Mutating a nanobody against a plasmid stabilization system protein

The target was a plasmid stabilization system protein from Betaproteobacteria.

Target sequence: MRVRLLDQAKNDLVALGQYYRDVGGDVLARKMVARIKTPVLSLKDNPDIAPSYELAPGIRRLVVAKGAFLVFYRVRVDVEVLHIRRAARDSATGDELGQIATKE

Starting nanobody sequence: QVQLVESGGGLVQAGGSLRLSCAASGFTSLIDTHAWFRRAPGKEREFVAAIILDYGFTFYTDSVKGRFTISRDHAKNTVSLQMNSLRPEDTAVYYCAAEILRIRGGQDHNRIYWGQGTRVTVSA

Backbone model:
């Protein structure tokens, strides 16, 4: 069983890294991205650690980095990561997030 | 008081379309996710669609993909479900749901609110 980031999740992680680089430089960005990646990669060993998400059954929502981020994923042949976001929501949801599209 | 009120249900022939709306009122915190569920006669309530309002990320159950579209209308502060190419098996009471996300001490303490439902009947 592997952990795969689907297209939106890849774009989310890139955008989060860019956000932290803009506010605090490369060291902060790498630190914050690592705080997301480490628990995400651990899902291969414990894919059921998060409960089923009530408002999208079949999807699980993992709280990581002491509540700073949410990871939405599903368990198929692999663990498929669908979306990664900050738990605290900014009012500006349409910011200039970059994207790297990869077909599922 | 917090309320979710669905509207737009009715009777329609197979192949037709309906647009459901969900009006949220009385919420003092930001809603993080809206969802639609449905309950067909004699069946358990099942997930239909959800929208996470951070980026408008959407999820759909497989049987409605390509036919149903969940969307947010910021001007009207409503969430809608556009249902196209309706089939008799789409007949159900449709419920709107909303989640307030609360993270305390690294733990998820969300709250979920439900509407009363709106009936959709699709005739053959």
């Amino acid at each position: 069983m592997r952990v795969r980031l689907l297209d939106q999740a890849k774009n989310d992680l890139v955008a989060l890294g860019q956000y932290y680089r803009d506010v605090g430089g490369d060291v902060l960005a790498r630190k914050m991205v690592a705080r997301i990646k480490t628990p995400v990669l651990s899902l291969k060993d414990n894919p059921d650690i998060a409960p089923s998400y009530e408002l999208a059954p079949g999807i699980r929502r993992l709280v990581v980095a002491k509540g700073a981020f949410l990871v939405f994923y599903r368990v198929r042949v692999d663990v498929e990561v669908l979306h990664i976001r900050r738990a605290a929501r900014d009012s500006a949801t349409g910011d200039e997030l970059g994207q790297i599209a990869t077909k599922e | 008081q917090v309320q979710l009120v669905e509207s737009g249900g009715g009777l329609v022939q197979a192949g037709g379309s309906l647009r459901l709306s969900c009006a949220a009122s009385g919420f003092t915190s930001l809603i993080d996710t809206h969802a639609w569920f449905r309950r067909a006669p004699g069946k358990e309530r099942e997930f239909v669609a959800a929208i996470i309002l951070d980026y408008g990320f959407t999820f759909y159950t497989d049987s409605v993909k390509g036919r149903f579209t969940i969307s947010r209308d910021h001007a009207k502060n409503t969430v809608s479900l556009q249902m196209n190419s309706l089939r008799p098996e789409d007949t159900a009471v449709y419920y709107c749901a909303a989640e307030i996300l609360r993270i305390r001490g690294g733990q998820d303490h969300n709250r979920i609110y439900w509407g009363q439902g709106t009936r959709v009947t699709v005739s053959a």

Every structure here was computed rather than measured, and each verdict on binding is a prediction drawn from a modeled interface.

The first variant, L53Q+Y55L+E99L, was predicted to be very harmful relative to the starting nanobody. Originally, E99 in CDR3 had formed a salt bridge with target R61 and a hydrogen bond with target Y53. In CDR2, Y55 had rested against target H83, while L53 had no steady partner. The variant could not be placed reliably on the target. Leucine can make neither polar bond of E99, a plausible cost, although no mutation was tested alone. The start remained the working design.

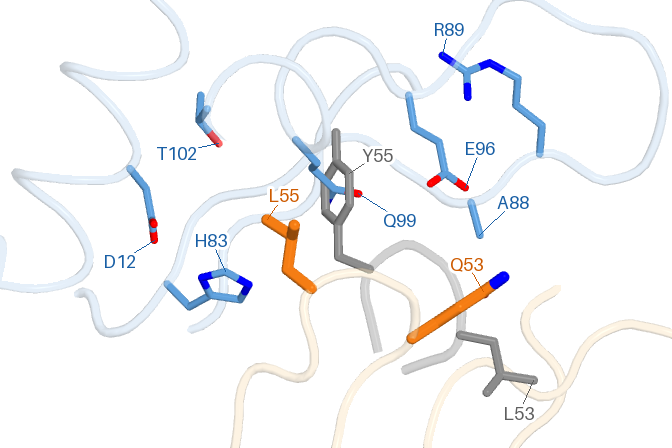
Y55L and L53Q are shown with target D12, H83 and R89, with old side chains in gray, new ones in orange and target residues in blue. Throughout, dashed lines are the polar contacts of just the one model drawn; the text goes by what most predictions agree on, which may be fewer bonds.

T33I+D54Q+E99I was also predicted to do great harm. Binder T33 and E99 had both hydrogen-bonded to target Y53, and binder D54 had lain against target R85 and R89. No dependable complex emerged, perhaps because the variant removed both hydrogen-bonding groups and two negative charges facing an arginine-rich surface.

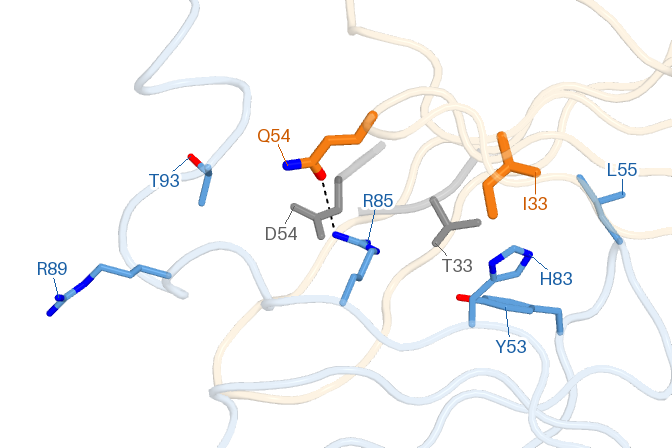
D54Q and T33I are shown with target Y53, L55, R85 and R89.

The prediction for L53F+Y55L+N110H was harmful, though less severely so. Of the original residues, only Y55 had made a substantial contact, with target H83; binder N110 had merely grazed target E54 and R61. Again the binding position was uncertain. Y55L had now appeared in two unfavorable variants, suggesting, without proving, a role for the aromatic ring.

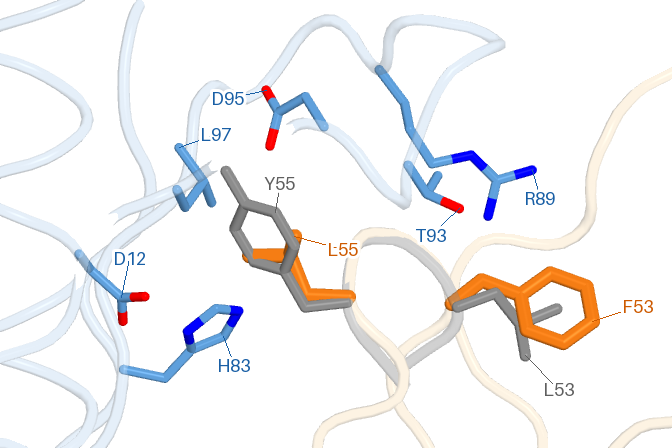
Y55L and L53F are shown with target D12, H83 and R89, with the variant superimposed on the earlier design's pose.

D108I, alone, was predicted to be helpful. This CDR3 aspartate had formed a salt bridge with target R61. The binder shifted, and isoleucine lay against target R61, V63 and L70, while binder A97 reached target L55. An arginine invites an acidic partner, but here its aliphatic stem and hydrophobic neighbors apparently offered more to a nonpolar side chain. This variant became the working design.

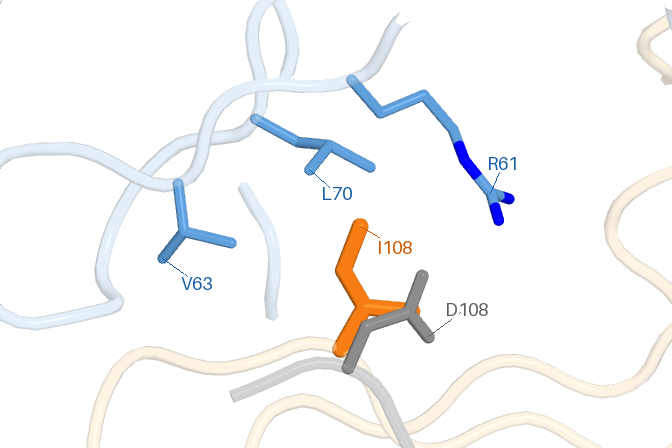
D108I is shown with target R61, V63 and L70, with the old binder superimposed on the new pose.

S29A+A50S+I112R came out as harmless in the prediction, but brought no gain and was not kept. Binder S50 added a hydrogen bond to the backbone of target L55, and binder R112 formed a salt bridge with target E54, where isoleucine had only packed. Binder A29 had no steady contact. Elsewhere, binder E99 lost its bridge to target R61, and binder A97 and W114 left target L55, so gains and losses may have canceled.

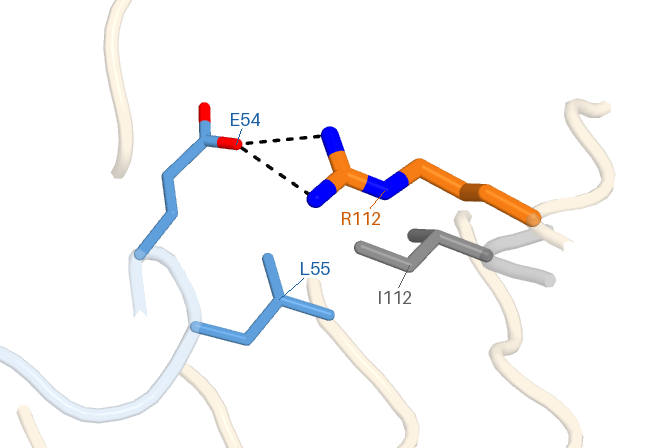
I112R is shown with target E54 and L55.

D32S+R102W+R104Q was likewise predicted to be neutral. Binder position 32 traded salt bridges with target R85 and R89 for a backbone hydrogen bond to R85. Binder position 102 lost touch with target E96, and Q104 only brushed the target as the nanobody shifted. The D32 bridges thus seemed dispensable in this combination, and the working design stayed as it was.

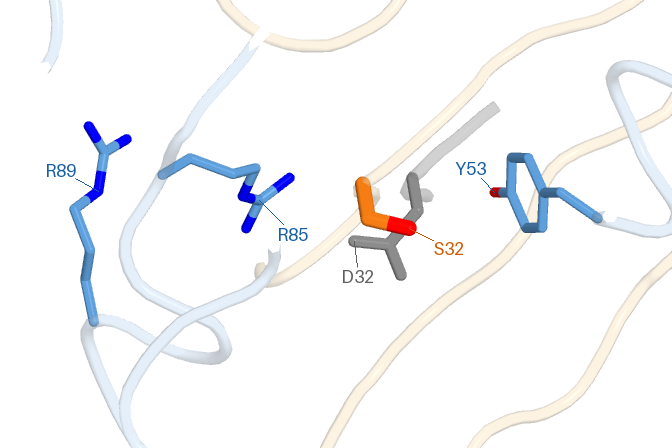
D32S is shown with target Y53, R85 and R89.

For Y55W+R104K+Q107L, the prediction was helpful. With some movement of the binder, tryptophan kept the tyrosine's contact with target H83 and extended to target Q8. Binder positions 104 and 107 had no steady contacts before or after. The larger ring was the most visible explanation, but its effect was not isolated. All three mutations entered the working design.

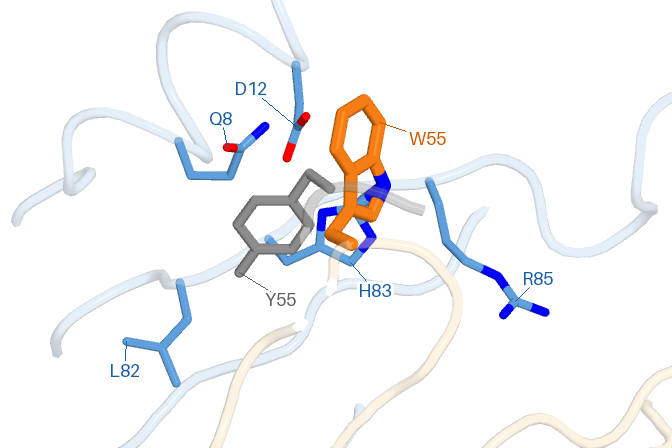
Y55W is shown with target Q8, D12, L82, H83 and R85.

S29G was predicted to be harmless. Neither serine nor glycine engaged the target steadily at this CDR1 position, and a loss of packing between binder E99 and target Y53 carried no evident cost. The mutation was not retained.

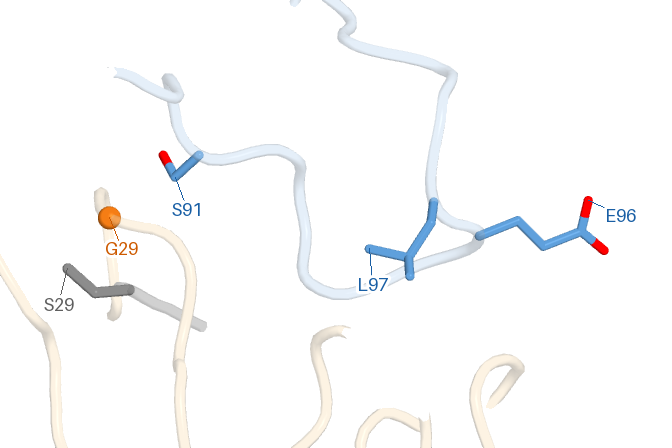
S29G is shown with target S91, E96 and L97.

T33S+N110G+I112L was predicted to be harmful and was set aside. Binder S33 kept the hydrogen bond to target Y53 but lost threonine's packing there, and binder G110 lost a glancing contact with target R61. Leucine at binder position 112 covered target E54 and L55 as isoleucine had. The binder shifted, and these small contact changes did not clearly explain the result; glycine may have loosened CDR3.

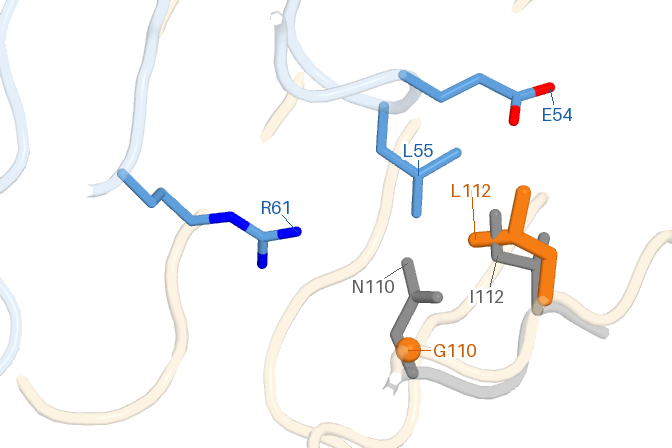
I112L and N110G are shown with target E54, L55 and R61.

By itself, T33S was neutral in the prediction and was not adopted. Serine again preserved the hydrogen bond to target Y53 without the packing. Threonine's methyl group therefore appeared unnecessary, and the preceding penalty more likely came from N110G, I112L or the combination.

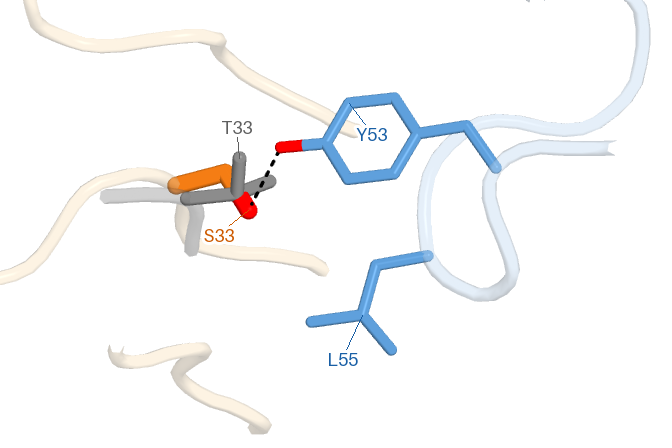
T33S is shown with target Y53 and L55.

A strongly harmful prediction followed for L30Q+I52Y+E99Y. Binder L30 had contacted target R89, binder I52 had rested on target F72, and binder E99 had linked target Y53 and R61. The variant had no trustworthy bound arrangement. Two bulky tyrosines may have crowded the interface, and, as in the first two variants, the acid at position 99 was gone.

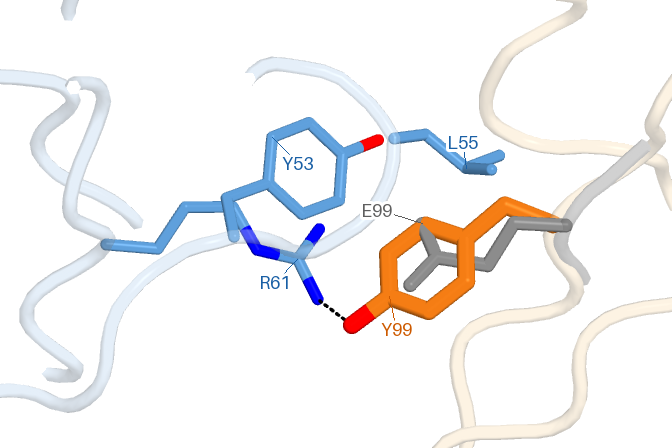
E99Y is shown with target Y53, L55 and R61.

The single mutation R102F was predicted to be very harmful, although neither residue contacted the target steadily. The binder moved, with I103 leaving target A87 and I108 exchanging target R61 for G67, while framework F47 gained contact with target L55 and A56. An indirect effect on CDR3 shape was possible. However, R102W had been tolerated in an earlier combination, so neither losing the charge nor adding a ring sufficed as an explanation.

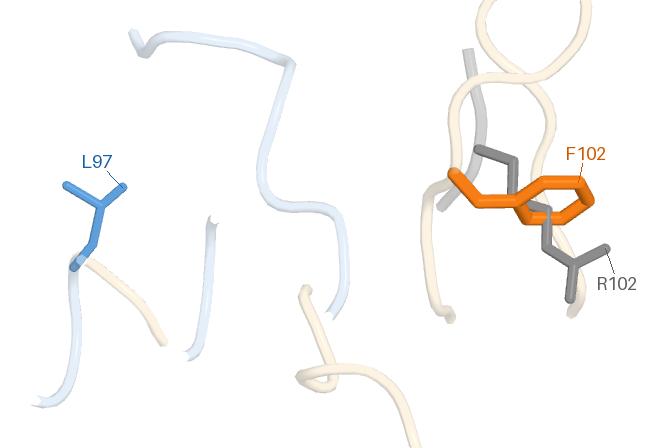
R102F is shown with target L97.

D54W+E99D+K104H was predicted to be harmful as well. Binder W54 stayed against target R85 but lost the aspartate's hydrogen bond to target H83. The shorter binder D99 retained its bonds to target Y53 and R61, and binder position 104 remained out of contact. Replacing a small acid with a bulky ring beside an arginine was a plausible cause, though the binder also shifted and E99D could have contributed. The working design was unchanged.

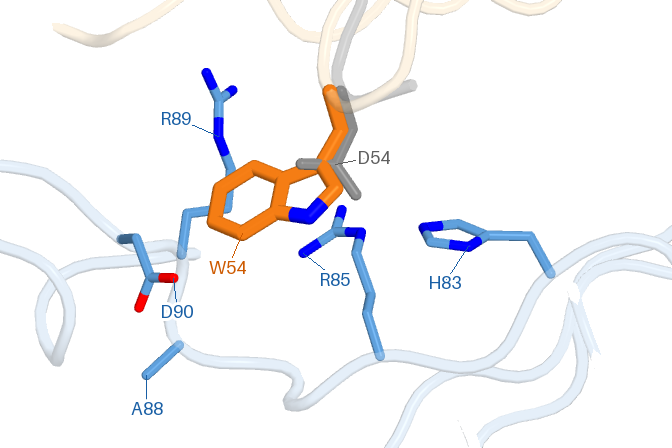
D54W is shown with target H83, R85 and R89.

T33S+H34M+W55Y was predicted to be very helpful. Binder S33 held the hydrogen bond to target Y53, and M34 lightly touched target L55, where histidine had made no steady contact. The restored binder Y55 gave up target Q8 but lay against target H83 and R85 and hydrogen-bonded to the backbone of target R86. As the nanobody resettled, framework F37 met target P57 and framework F47 met target L55 and A56. Some contacts lapsed, including the salt bridge from binder D32 to target R89 and the hydrogen bond from binder D54 to target H83. Since T33S alone had been neutral, methionine may have reseated the binder in a way that suited tyrosine, but no single mutation could be credited. All three passed into the working design.

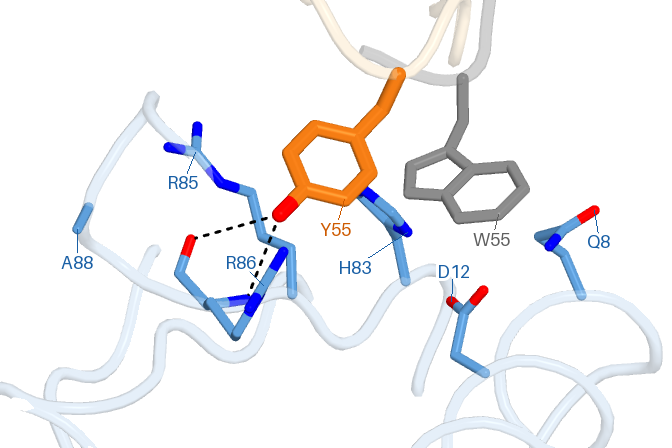
W55Y is shown with target Q8, H83, R85 and R86.

Against this new working design, K104R+L107R+I112V was predicted to be harmless. Binder positions 104 and 107 still had no steady partners, and the smaller valine covered target E54 and L55 as isoleucine had. With nothing gained, the variant was not kept.

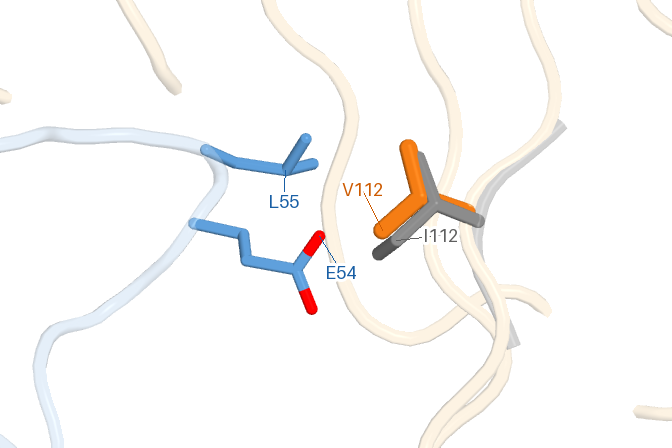
I112V is shown with target E54 and L55.

L30S+L107R+I108L made no appreciable difference to predicted binding and was also left behind. Binder position 30 lost only a faint contact with target D90, and R107 stayed off the interface. Binder L108 preserved the packing against target R61 and V63, suggesting that nonpolar character mattered more there than exact branching.

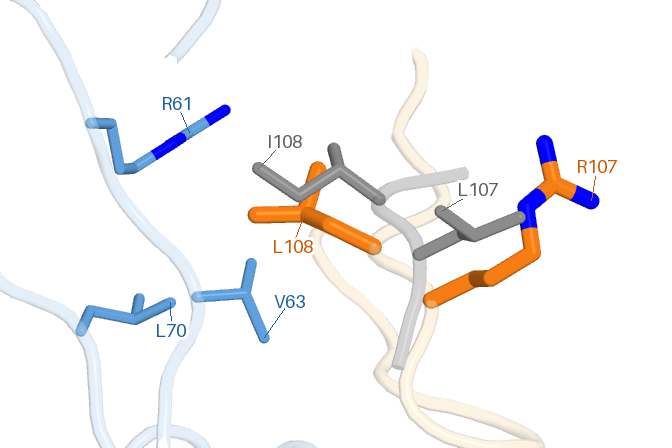
I108L and L107R are shown with target R61, V63 and L70.

L30S+I108L+I112V was predicted to be neutral too. Binder position 30 grazed target S91 instead of D90, binder L108 added target L70 to its partners, and binder V112 remained on target E54 and L55. Binder I103 lost target L70, while binder T28 and S29 gained hydrogen bonds to target E96 and S91, respectively. These extra bonds brought no net benefit, and the working design stood.

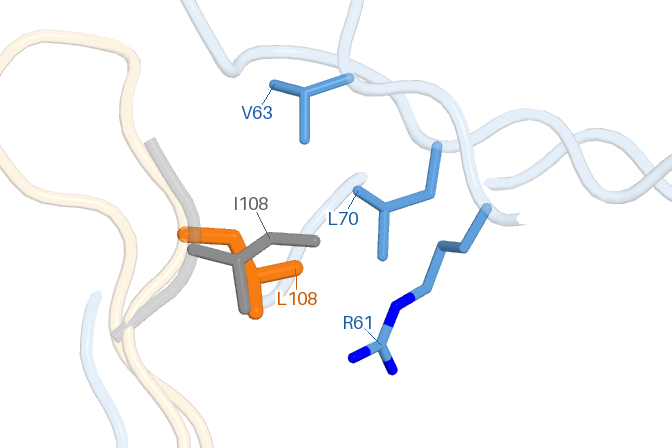
I108L is shown with target R61, V63 and L70, with the old binder superimposed on the new pose.

The best design overall was the one produced by T33S+H34M+W55Y. It differed from the start by T33S+H34M+R104K+Q107L+D108I, had a confidently modeled interface, and was predicted to bind far better.

Final nanobody sequence: QVQLVESGGGLVQAGGSLRLSCAASGFTSLIDSMAWFRRAPGKEREFVAAIILDYGFTFYTDSVKGRFTISRDHAKNTVSLQMNSLRPEDTAVYYCAAEILRIKGGLIHNRIYWGQGTRVTVSA

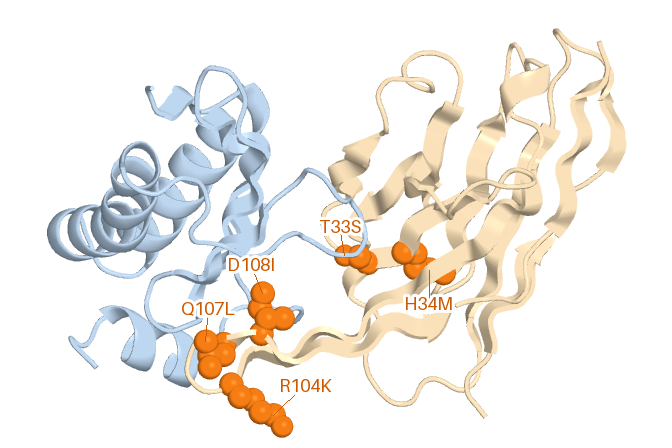
The final complex is shown with the target in pale blue, the binder in pale orange and the side chains that differ from the start as orange spheres.

Taken together, the predictions favored broad nonpolar coverage of this target with a few well-placed polar groups. The target loop from L55 to P57 was covered by the binder's aromatic F37 and F47, small A35 and A50, and isoleucine or valine at 112. The patch around target R61, V63 and L70 suited isoleucine or leucine at binder position 108, alongside I103; replacing aspartate at 108 was the only gain traced to one mutation. In CDR2, I52 and aromatic rings at 55, 57 and 59 covered the region of target F72, L82, H83 and R85.

Among polar groups, the favored designs kept a small hydroxyl at binder position 33 for target Y53, glutamate at 99 for target R61, and aspartates at 32 and 54 near target R85 and R89, although D32 appeared replaceable. Binder positions 29, 30, 104 and 107 tolerated change. The predictions argued against R102F and, on the evidence of combined mutations only, against hydrophobic or aromatic residues at binder position 99, leucine at 55, and larger neutral residues at 54.